A binder for the transglycosylase SLT domain-containing protein from Mycobacteriaceae faces a chemically mixed site. Nonpolar and aromatic side chains lie among charged residues and exposed backbone groups, and any polar group that gets covered must give up its contact with water.

Target sequence: MQEAVAVRGGIQLGQVAFDGRGAWPDGPEAIRGYLEEALTRIGVTEASARGHWIDGMMTIADHESEFHSAAINLSDSNSYGPPQPDGGPLHATRGPWQVMPDTFAAFHQPGTSNSAWDPVAAACASMNYQMSRYGVSRDGSNERMLVGQANPGIRQGY

Starting binder sequence: MTLQQRFDKLYRRYFKMDRELNGLQRIIDDEANDDDEREAAREEYGAKEAILKAMIARLKVMWEQLKAMEAAQ

Modelled complex:
Amino acid sequence: MQEAVAVRGGIQLGQVAFDGRGAWPDGPEAIRGYLEEALTRIGVTEASARGHWIDGMMTIADHESEFHSAAINLSDSNSYGPPQPDGGPLHATRGPWQVMPDTFAAFHQPGTSNSAWDPVAAACASMNYQMSRYGVSRDGSNERMLVGQANPGIRQGY
Amino acid sequence: MTLQQRFDKLYRRYFKMDRELNGLQRIIDDEANDDDEREAAREEYGAKEAILKAMIARLKVMWEQLKAMEAAQ
């Protein structure tokens, strides 16, 4: 039985590295650059598709980290597990899109870094996850609807 | 109910189901949990994920309908 959702091309959680926190610039300009590279790595080349993904992923980065590449969430229910070399618990969400290391591993893009802090690798894993878990189309056109953090109008009225 | 109201109601249930799946994932991933508890969570996760995917399919259809109605105005 093939599991197109959970284990396609992933790595093991124990293979996730936690080095390099703080090595990548912050801010919308830098984050957009990481997204451009990530879209190339996952094979999204059509200009309109890239635009859809960038719009939604920039919204998520704003909501989740205010465009801080070294952000870690230590105060929600994901903040558990053994401490890692970066000082955070194993399962805490990290980076511009606040990806869990578990998700990073399961949806890791071949050819990208194993560091949870590398924003290109993290962006790839996030997009792969969204396509698998939420059924976001490869052209990104429905990301804003399916992923609440990608939709600025929906999140404010929770 | 209007189509918009039906969409909004299903959309809220979708987010609730998504949060339930996240809770199950934490049980599955935490090696401190009992093996039987983790396995039961995997089973429940599978069943609920199937429901979530059905909700996604319905939301996609309703979203396209709402966009079509807006464009016709």
């Amino acid at each position: 039985m093939q599991e197109a959702v959970a284990v396609r091309g992933g790595i093991q959680l124990g293979q996730v590295a936690f080095d390099g926190r703080g090595a990548w610039p912050d801010g919308p300009e830098a984050i957009r650059g990481y997204l451009e590279e990530a879209l190339t790595r996952i094979g999204v080349t059509e200009a309109s598709a890239r635009g859809h993904w960038i719009d939604g992923m920039m919204t998520i980065a704003d909501h989740e980290s205010e465009f801080h590449s070294a952000a870690i969430n230590l105060s929600d229910s994901n903040s558990y597990g053994p401490p890692q070399p970066d000082g955070g618990p194993l399962h805490a969400t990290r980076g511009p899109w606040q990806v869990m290391p578990d998700t990073f591993a399961a949806f890791h893009q071949p050819g990208t870094s194993n560091s949870a802090w590398d924003p290109v690798a993290a962006a790839c894993a996030s997009m792969n996850y969204q396509m698998s878990r939420y059924g976001v189309s490869r052209d990104g056109s429905n990301e804003r609807m399916l992923v609440g953090q990608a939709n600025p109008g929906i999140r404010q009225g929770y | 109910m209007t189509l918009q109201q039906r969409f909004d109601k299903l959309y809220r249930r979708y987010f609730k189901m998504d949060r339930e799946l996240n809770g199950l994932q934490r049980i599955i991933d935490d090696e401190a949990n009992d093996d039987d508890e983790r396995e039961a969570a995997r089973e429940e996760y599978g069943a609920k994920e199937a429901i979530l995917k059905a909700m996604i399919a319905r939301l996609k259809v309703m979203w396209e309908q709402l966009k079509a109605m807006e464009a016709a105005q």

This 73-residue minibinder meets the target mainly through two helices. Each mutant is compared with the working design, the best one so far, and residues belong to the binder unless assigned to the target. All structures and changes in binding are computed by a model that judges predicted interfaces, and none is measured.

## Mutant 1: Trp63Val

Trp63, in helix 2, rests against target Met145. For the Trp63Val variant, the predicted strength of binding shrinks sharply. The model cannot place this mutant reliably, but valine is probably too small to cover the methionine as the broad indole ring does.

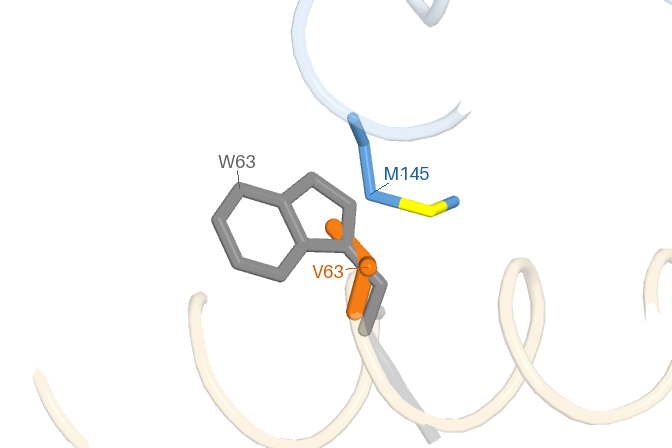
Trp63Val is laid onto the earlier design's pose near target Met145, with the old side chain gray, the new one orange and the target residue blue. These views use one predicted model apiece and draw its polar contacts as dashes; only those that persist from model to model count as bonds in the text.

## Mutant 2: Leu21Trp

Leu21, in helix 1, lies against target Arg133. The Leu21Trp variant's affinity is estimated to be far lower than that of the working design. No dependable bound structure emerges. The bulky indole may crowd an arginine that binder Asp18 and Asn22 also engage.

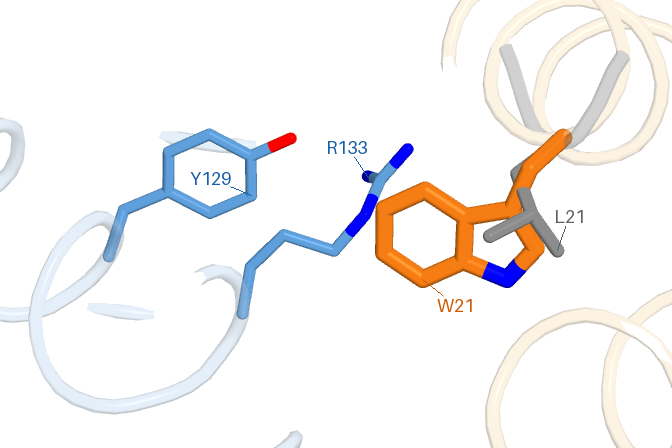
Leu21Trp is overlaid on the earlier pose beside target Tyr129 and Arg133.

## Mutant 3: Tyr14Phe

Tyr14, in helix 1, contacts target Tyr134 and Leu146 and hydrogen bonds to that leucine's backbone. Seemingly, the Tyr14Phe variant's modelled affinity is lower than the working design's. Its placement is uncertain, but phenylalanine lacks only the hydroxyl, which points to the hydrogen bond as the loss.

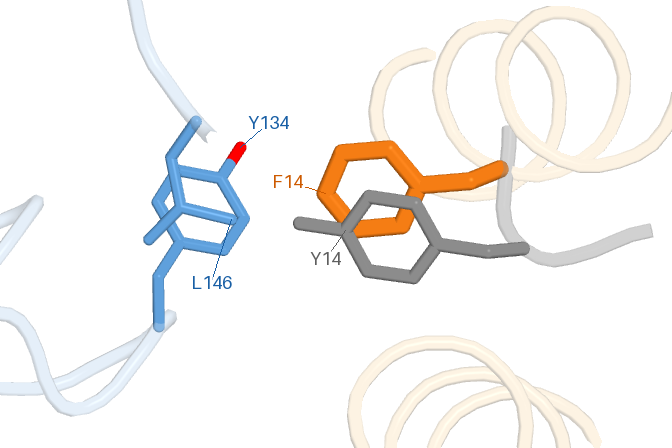
Tyr14Phe appears with target Tyr134 and Leu146.

## Mutant 4: Lys53Leu

Lys53, in helix 2, donates a hydrogen bond to the backbone of target Ser132. Lys53Leu is predicted to strongly disfavor complex formation. The new contacts are unresolved. Leucine's side chain has no donor, so it presumably leaves that carbonyl without its partner.

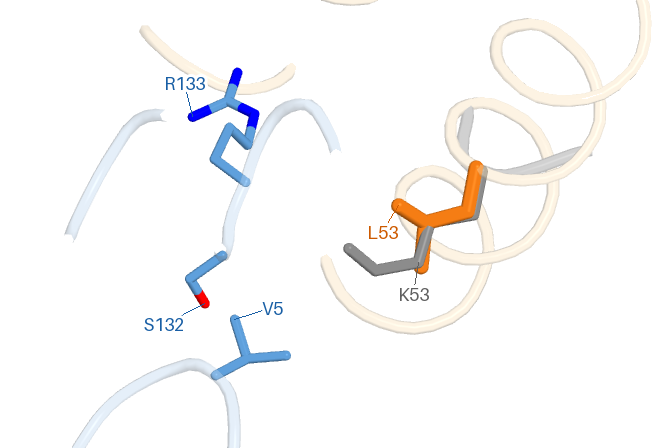
Lys53Leu is superimposed on the earlier pose near target Val5, Ser132 and Arg133.

## Mutant 5: Asp30Asn

Asp30, in a loop, leans on target Tyr80. For the Asp30Asn variant, the computed strength of binding grows, and it becomes the working design. Asn30 keeps the tyrosine contact, while Lys53 gains a hydrogen bond to the backbone of target Arg133. A neutral amide probably costs less to strip of water beside an aromatic ring than a carboxylate does.

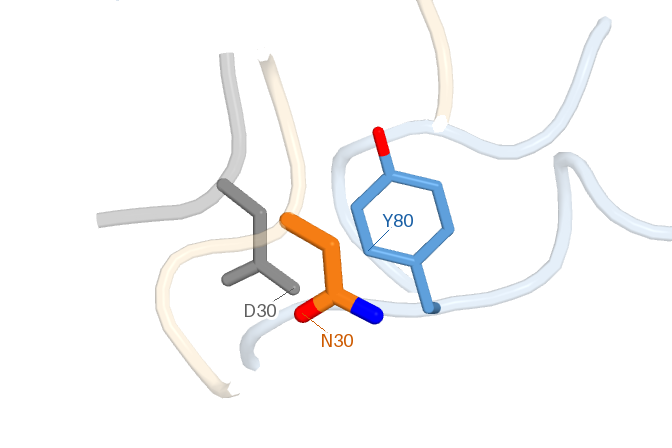
Asp30Asn is shown beside target Tyr80.

## Mutant 6: Leu59Val

Leu59, in helix 2, only grazes target Met145. The Leu59Val variant's affinity is estimated to be close to that of the working design, so Leu59 stays. Valine settles against the methionine, but Phe7 loses its own contact there, Phe15 leaves target Gln156, and Lys53 loses its bond to target Arg133. The gain and the losses may cancel.

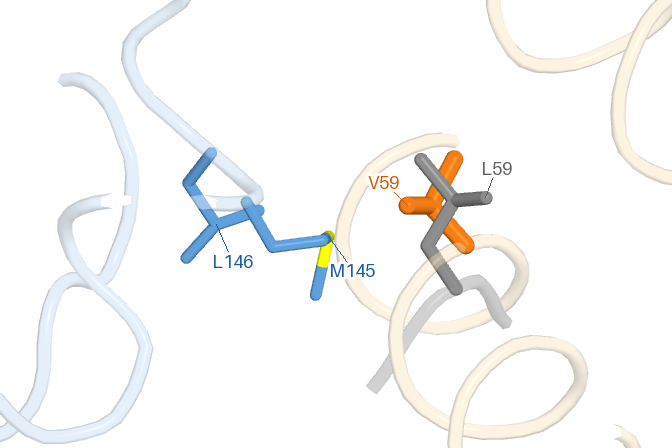
Leu59Val appears with target Met145 and Leu146.

## Mutant 7: Tyr14Phe with Asn30 present

Tyr14 still touches target Tyr134 and Leu146 and bonds to the latter's backbone. Seemingly, the Tyr14Phe variant's predicted affinity is much lower than the working design's. Again the model finds no trustworthy arrangement. A loss in both backgrounds strengthens the inference that the hydroxyl matters.

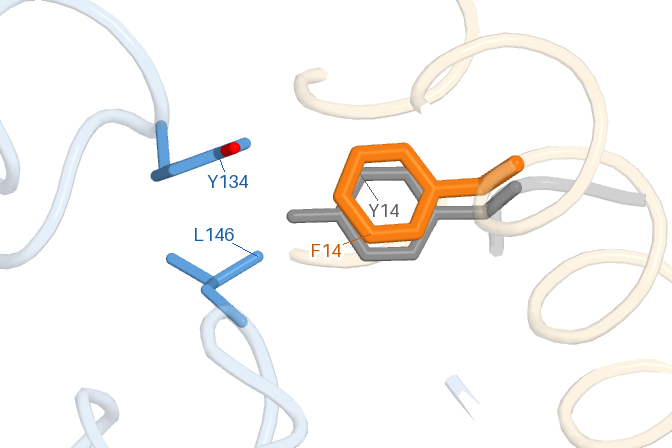
Tyr14Phe is drawn beside target Tyr134 and Leu146.

## Mutant 8: Arg26Met

Arg26, in helix 1, lies against target Ser77 and hydrogen bonds to it. Arg26Met is expected to weigh heavily against complex formation. Where the mutant sits is unclear. Methionine is long and flexible too, so the missing polar, charged tip is the likely cause.

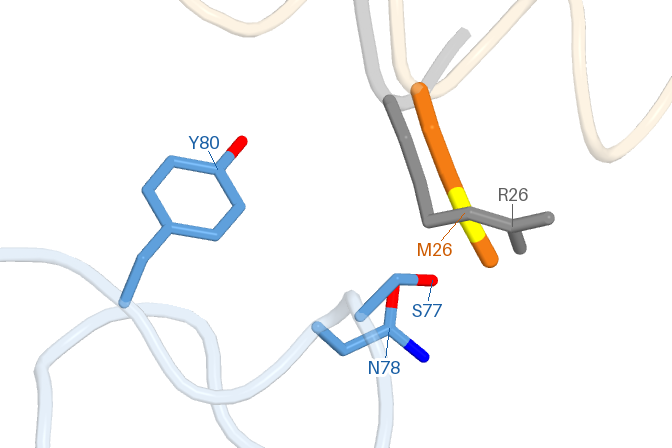
Arg26Met appears with target Ser77, Asn78 and Tyr80.

## Mutant 9: Asn22Phe

Asn22, in helix 1, hydrogen bonds to target Arg133. For the Asn22Phe variant, the modelled strength of binding shrinks greatly. No clear docking results. A phenyl ring cannot replace the amide's hydrogen bond, and it may also be too large for this spot.

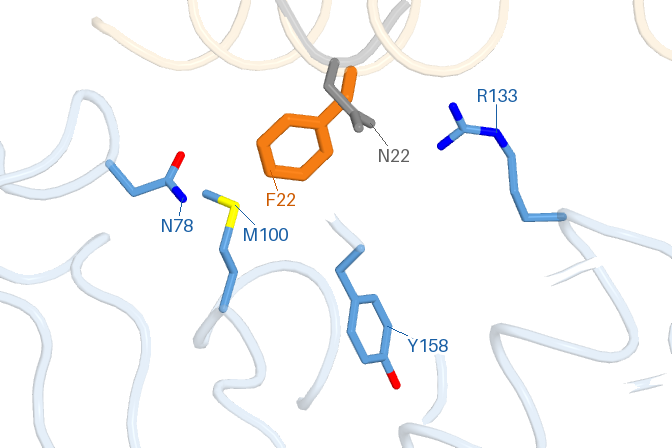
Asn22Phe is overlaid on the earlier pose among target Asn78, Met100, Arg133 and Tyr158.

## Mutant 10: Asp29Leu

Asp29, in helix 1, sits close to target Asp102, which is also negatively charged. The Asp29Leu variant's affinity is estimated to be far higher than that of the working design, and Leu29 is carried forward with Asn30. The leucine rests against target Asp102. Relief of charge repulsion is the likeliest reason, perhaps helped by leucine's preference for helices.

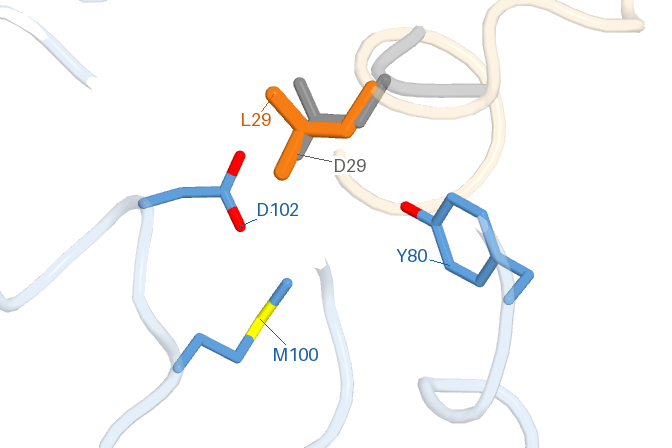
Asp29Leu is shown with target Tyr80, Met100 and Asp102.

## Mutant 11: Gln25Tyr

Gln25, in helix 1, makes only glancing contact with target Met100. Seemingly, the Gln25Tyr variant's computed affinity is far lower than the working design's. The complex is poorly defined, and so faint an original contact does not explain the drop. There may be no room for a rigid ring.

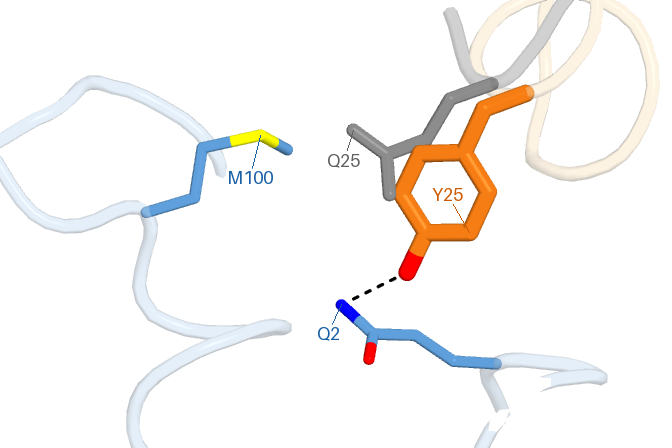
Gln25Tyr appears with target Gln2 and Met100.

## Mutant 12: Trp63Val with Leu29 and Asn30 present

Trp63 still covers target Met145. In the model, Trp63Val strongly disfavors complex formation. This time valine is seen to reach the methionine, which suggests that touching it is not enough and that the breadth of the contact matters.

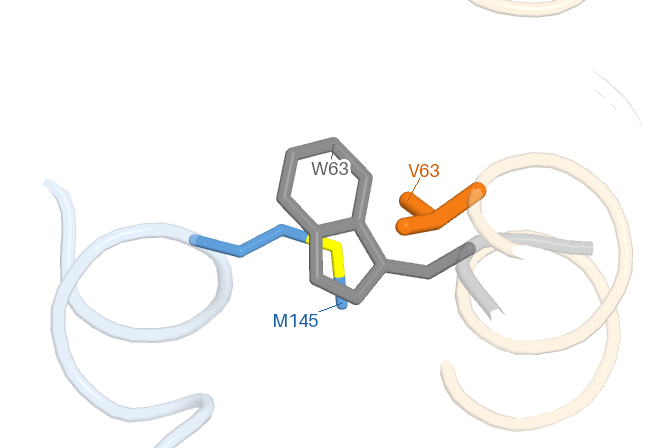
Trp63Val is drawn beside target Met145.

## Mutant 13: Leu29Pro

Leu29 lies against target Asp102. For the Leu29Pro variant, the predicted strength of binding shrinks steeply. Proline meets target His91 instead, and Arg26 gains a backbone hydrogen bond with target Tyr80, while Tyr11 and Phe15 both lose target Ile154. Although uncharged like leucine, proline restricts the backbone and lacks an amide hydrogen, so it may distort the helix end and shift the binder.

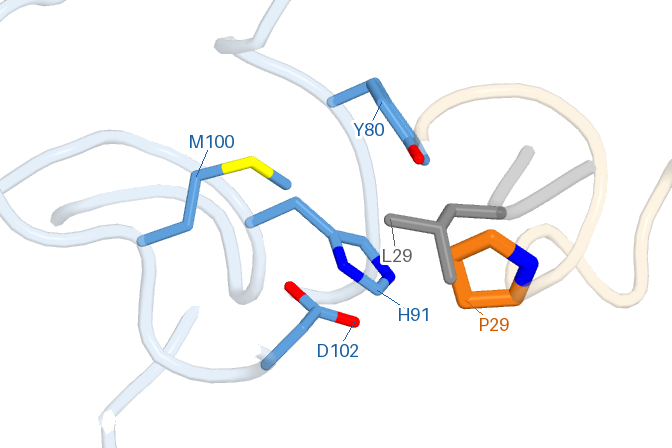
Leu29Pro appears among target Tyr80, His91, Met100 and Asp102.

## Mutant 14: Arg26Trp

Arg26 retains its contact and hydrogen bond with target Ser77. The Arg26Trp variant's affinity is estimated to be far below that of the working design. Its binding geometry is uncertain. Since neither methionine nor tryptophan substitutes, this target loop seems to prefer a strongly polar group on a flexible arm.

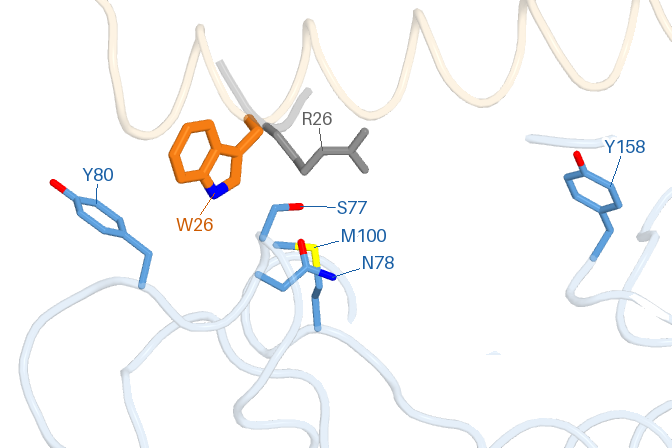
Arg26Trp is shown with target Ser77, Asn78, Tyr80, Met100 and Tyr158.

## Mutant 15: Asp18Ile

Asp18, in helix 1, forms a salt bridge with target Arg133 and both touches and hydrogen bonds to target Tyr134. Seemingly, the Asp18Ile variant's modelled affinity is much lower than the working design's. No reliable complex is obtained. Isoleucine's side chain can make neither polar interaction, and probably leaves both partners unsatisfied.

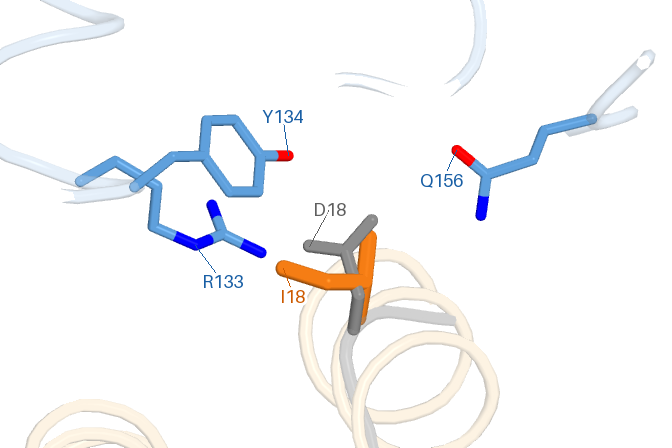
Asp18Ile is laid onto the earlier pose near target Arg133, Tyr134 and Gln156.

## Mutant 16: Tyr11Ala

Tyr11, in helix 1, sits against target Met145 and Ile154 and hydrogen bonds to the methionine's backbone. Tyr11Ala is predicted to greatly disfavor complex formation. Alanine makes no lasting contact with the target, although Phe15 now reaches target Leu146. That gain apparently cannot repay the loss of both ring and hydroxyl.

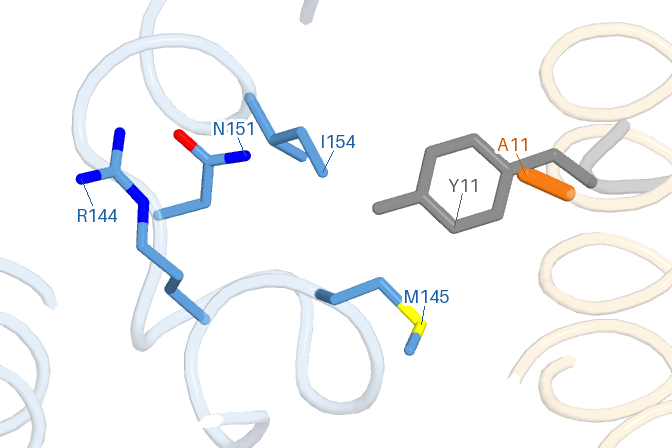
Tyr11Ala appears with target Arg144, Met145, Asn151 and Ile154.

## Mutant 17: Leu52Phe

Leu52, in helix 2, just brushes target Arg133. For the Leu52Phe variant, the computed strength of binding grows, and Phe52 joins the working design. The new ring lies against target Tyr134, probably adding useful contact where leucine falls short.

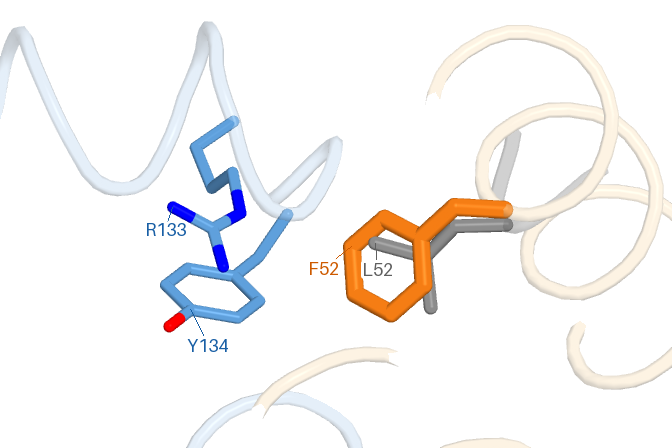
Leu52Phe is shown with target Arg133 and Tyr134.

## Mutant 18: Phe52Trp

Phe52 contacts target Tyr134. The Phe52Trp variant's affinity is estimated to be far lower than that of the working design. Tryptophan still meets the tyrosine, but the backbone hydrogen bond between Asp18 and target Arg133 disappears. The larger ring may push this polar cluster out of alignment.

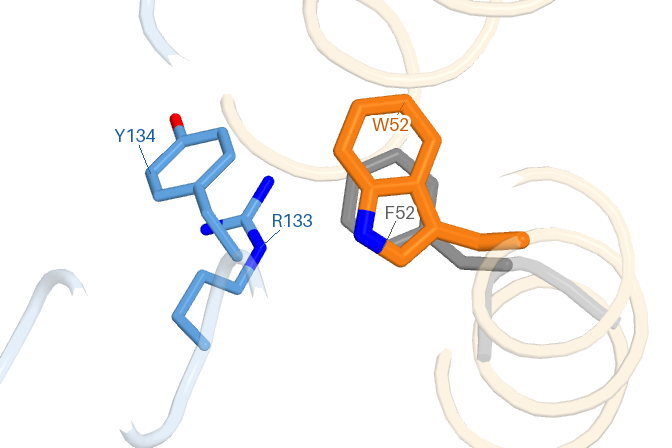
Phe52Trp is drawn beside target Arg133 and Tyr134.

## Mutant 19: Arg19Lys

Arg19, in helix 1, scarcely reaches target Gln156. Arg19Lys is expected to leave complex formation about unchanged, so Arg19 stays. Lysine finds no consistent partner, and Phe15 loses its contact with target Gln156. The position appears peripheral, though this mutation preserves the charge and is a mild test.

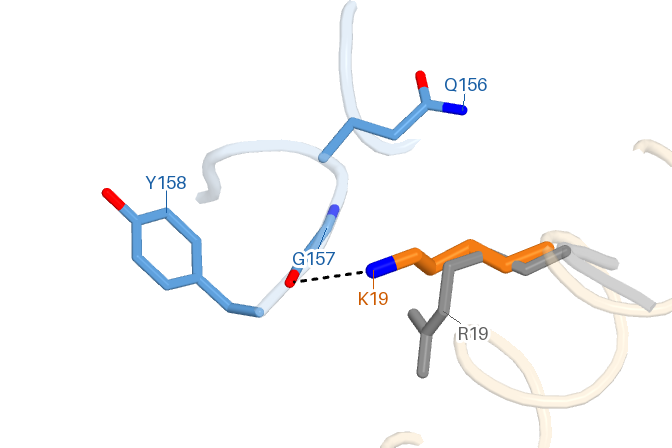
Arg19Lys appears with target Gln156, Gly157 and Tyr158.

## What the predictions favor

The best design of the series is Asp29Leu + Asp30Asn + Leu52Phe. It is predicted to bind far better than the starting design, and its interface is modelled with confidence.

Final binder sequence: MTLQQRFDKLYRRYFKMDRELNGLQRIILNEANDDDEREAAREEYGAKEAIFKAMIARLKVMWEQLKAMEAAQ

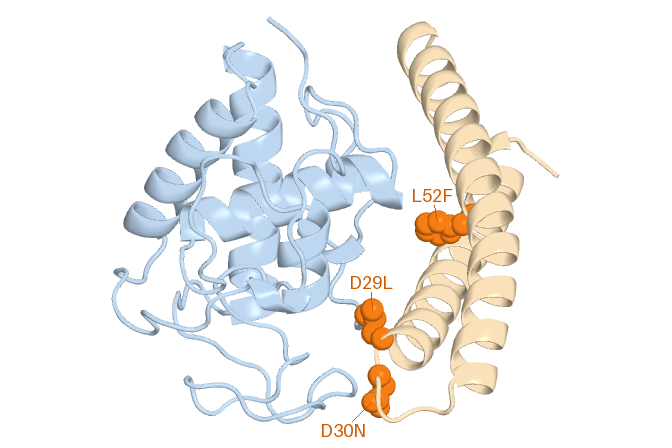
The whole final complex shows the target in pale blue and the binder in pale orange, with side chains that differ from the start as orange spheres.

Around target Arg133 and Tyr134, the predictions favor compact polar partners, Asp18 and Asn22, flanked by nonpolar side chains of limited size, Leu21 and Phe52. Around target Met145 and Leu146, they favor large aromatics: tryptophan at binder position 63, and tyrosines at 11 and 14 that also bond to the target's backbone. Long, basic donors suit binder positions 26 and 53, facing target Ser77 and Ser132 respectively. Near target Asp102 and Tyr80, the neutral Leu29 and Asn30 are preferred to aspartates.

The predictions argue against proline at binder position 29, tryptophan at 21, 26 or 52, and aromatic rings at 22 or 25. They also disfavor shrinking the aromatics at 11 and 63, or replacing a side chain that hydrogen bonds to the target with a nonpolar one.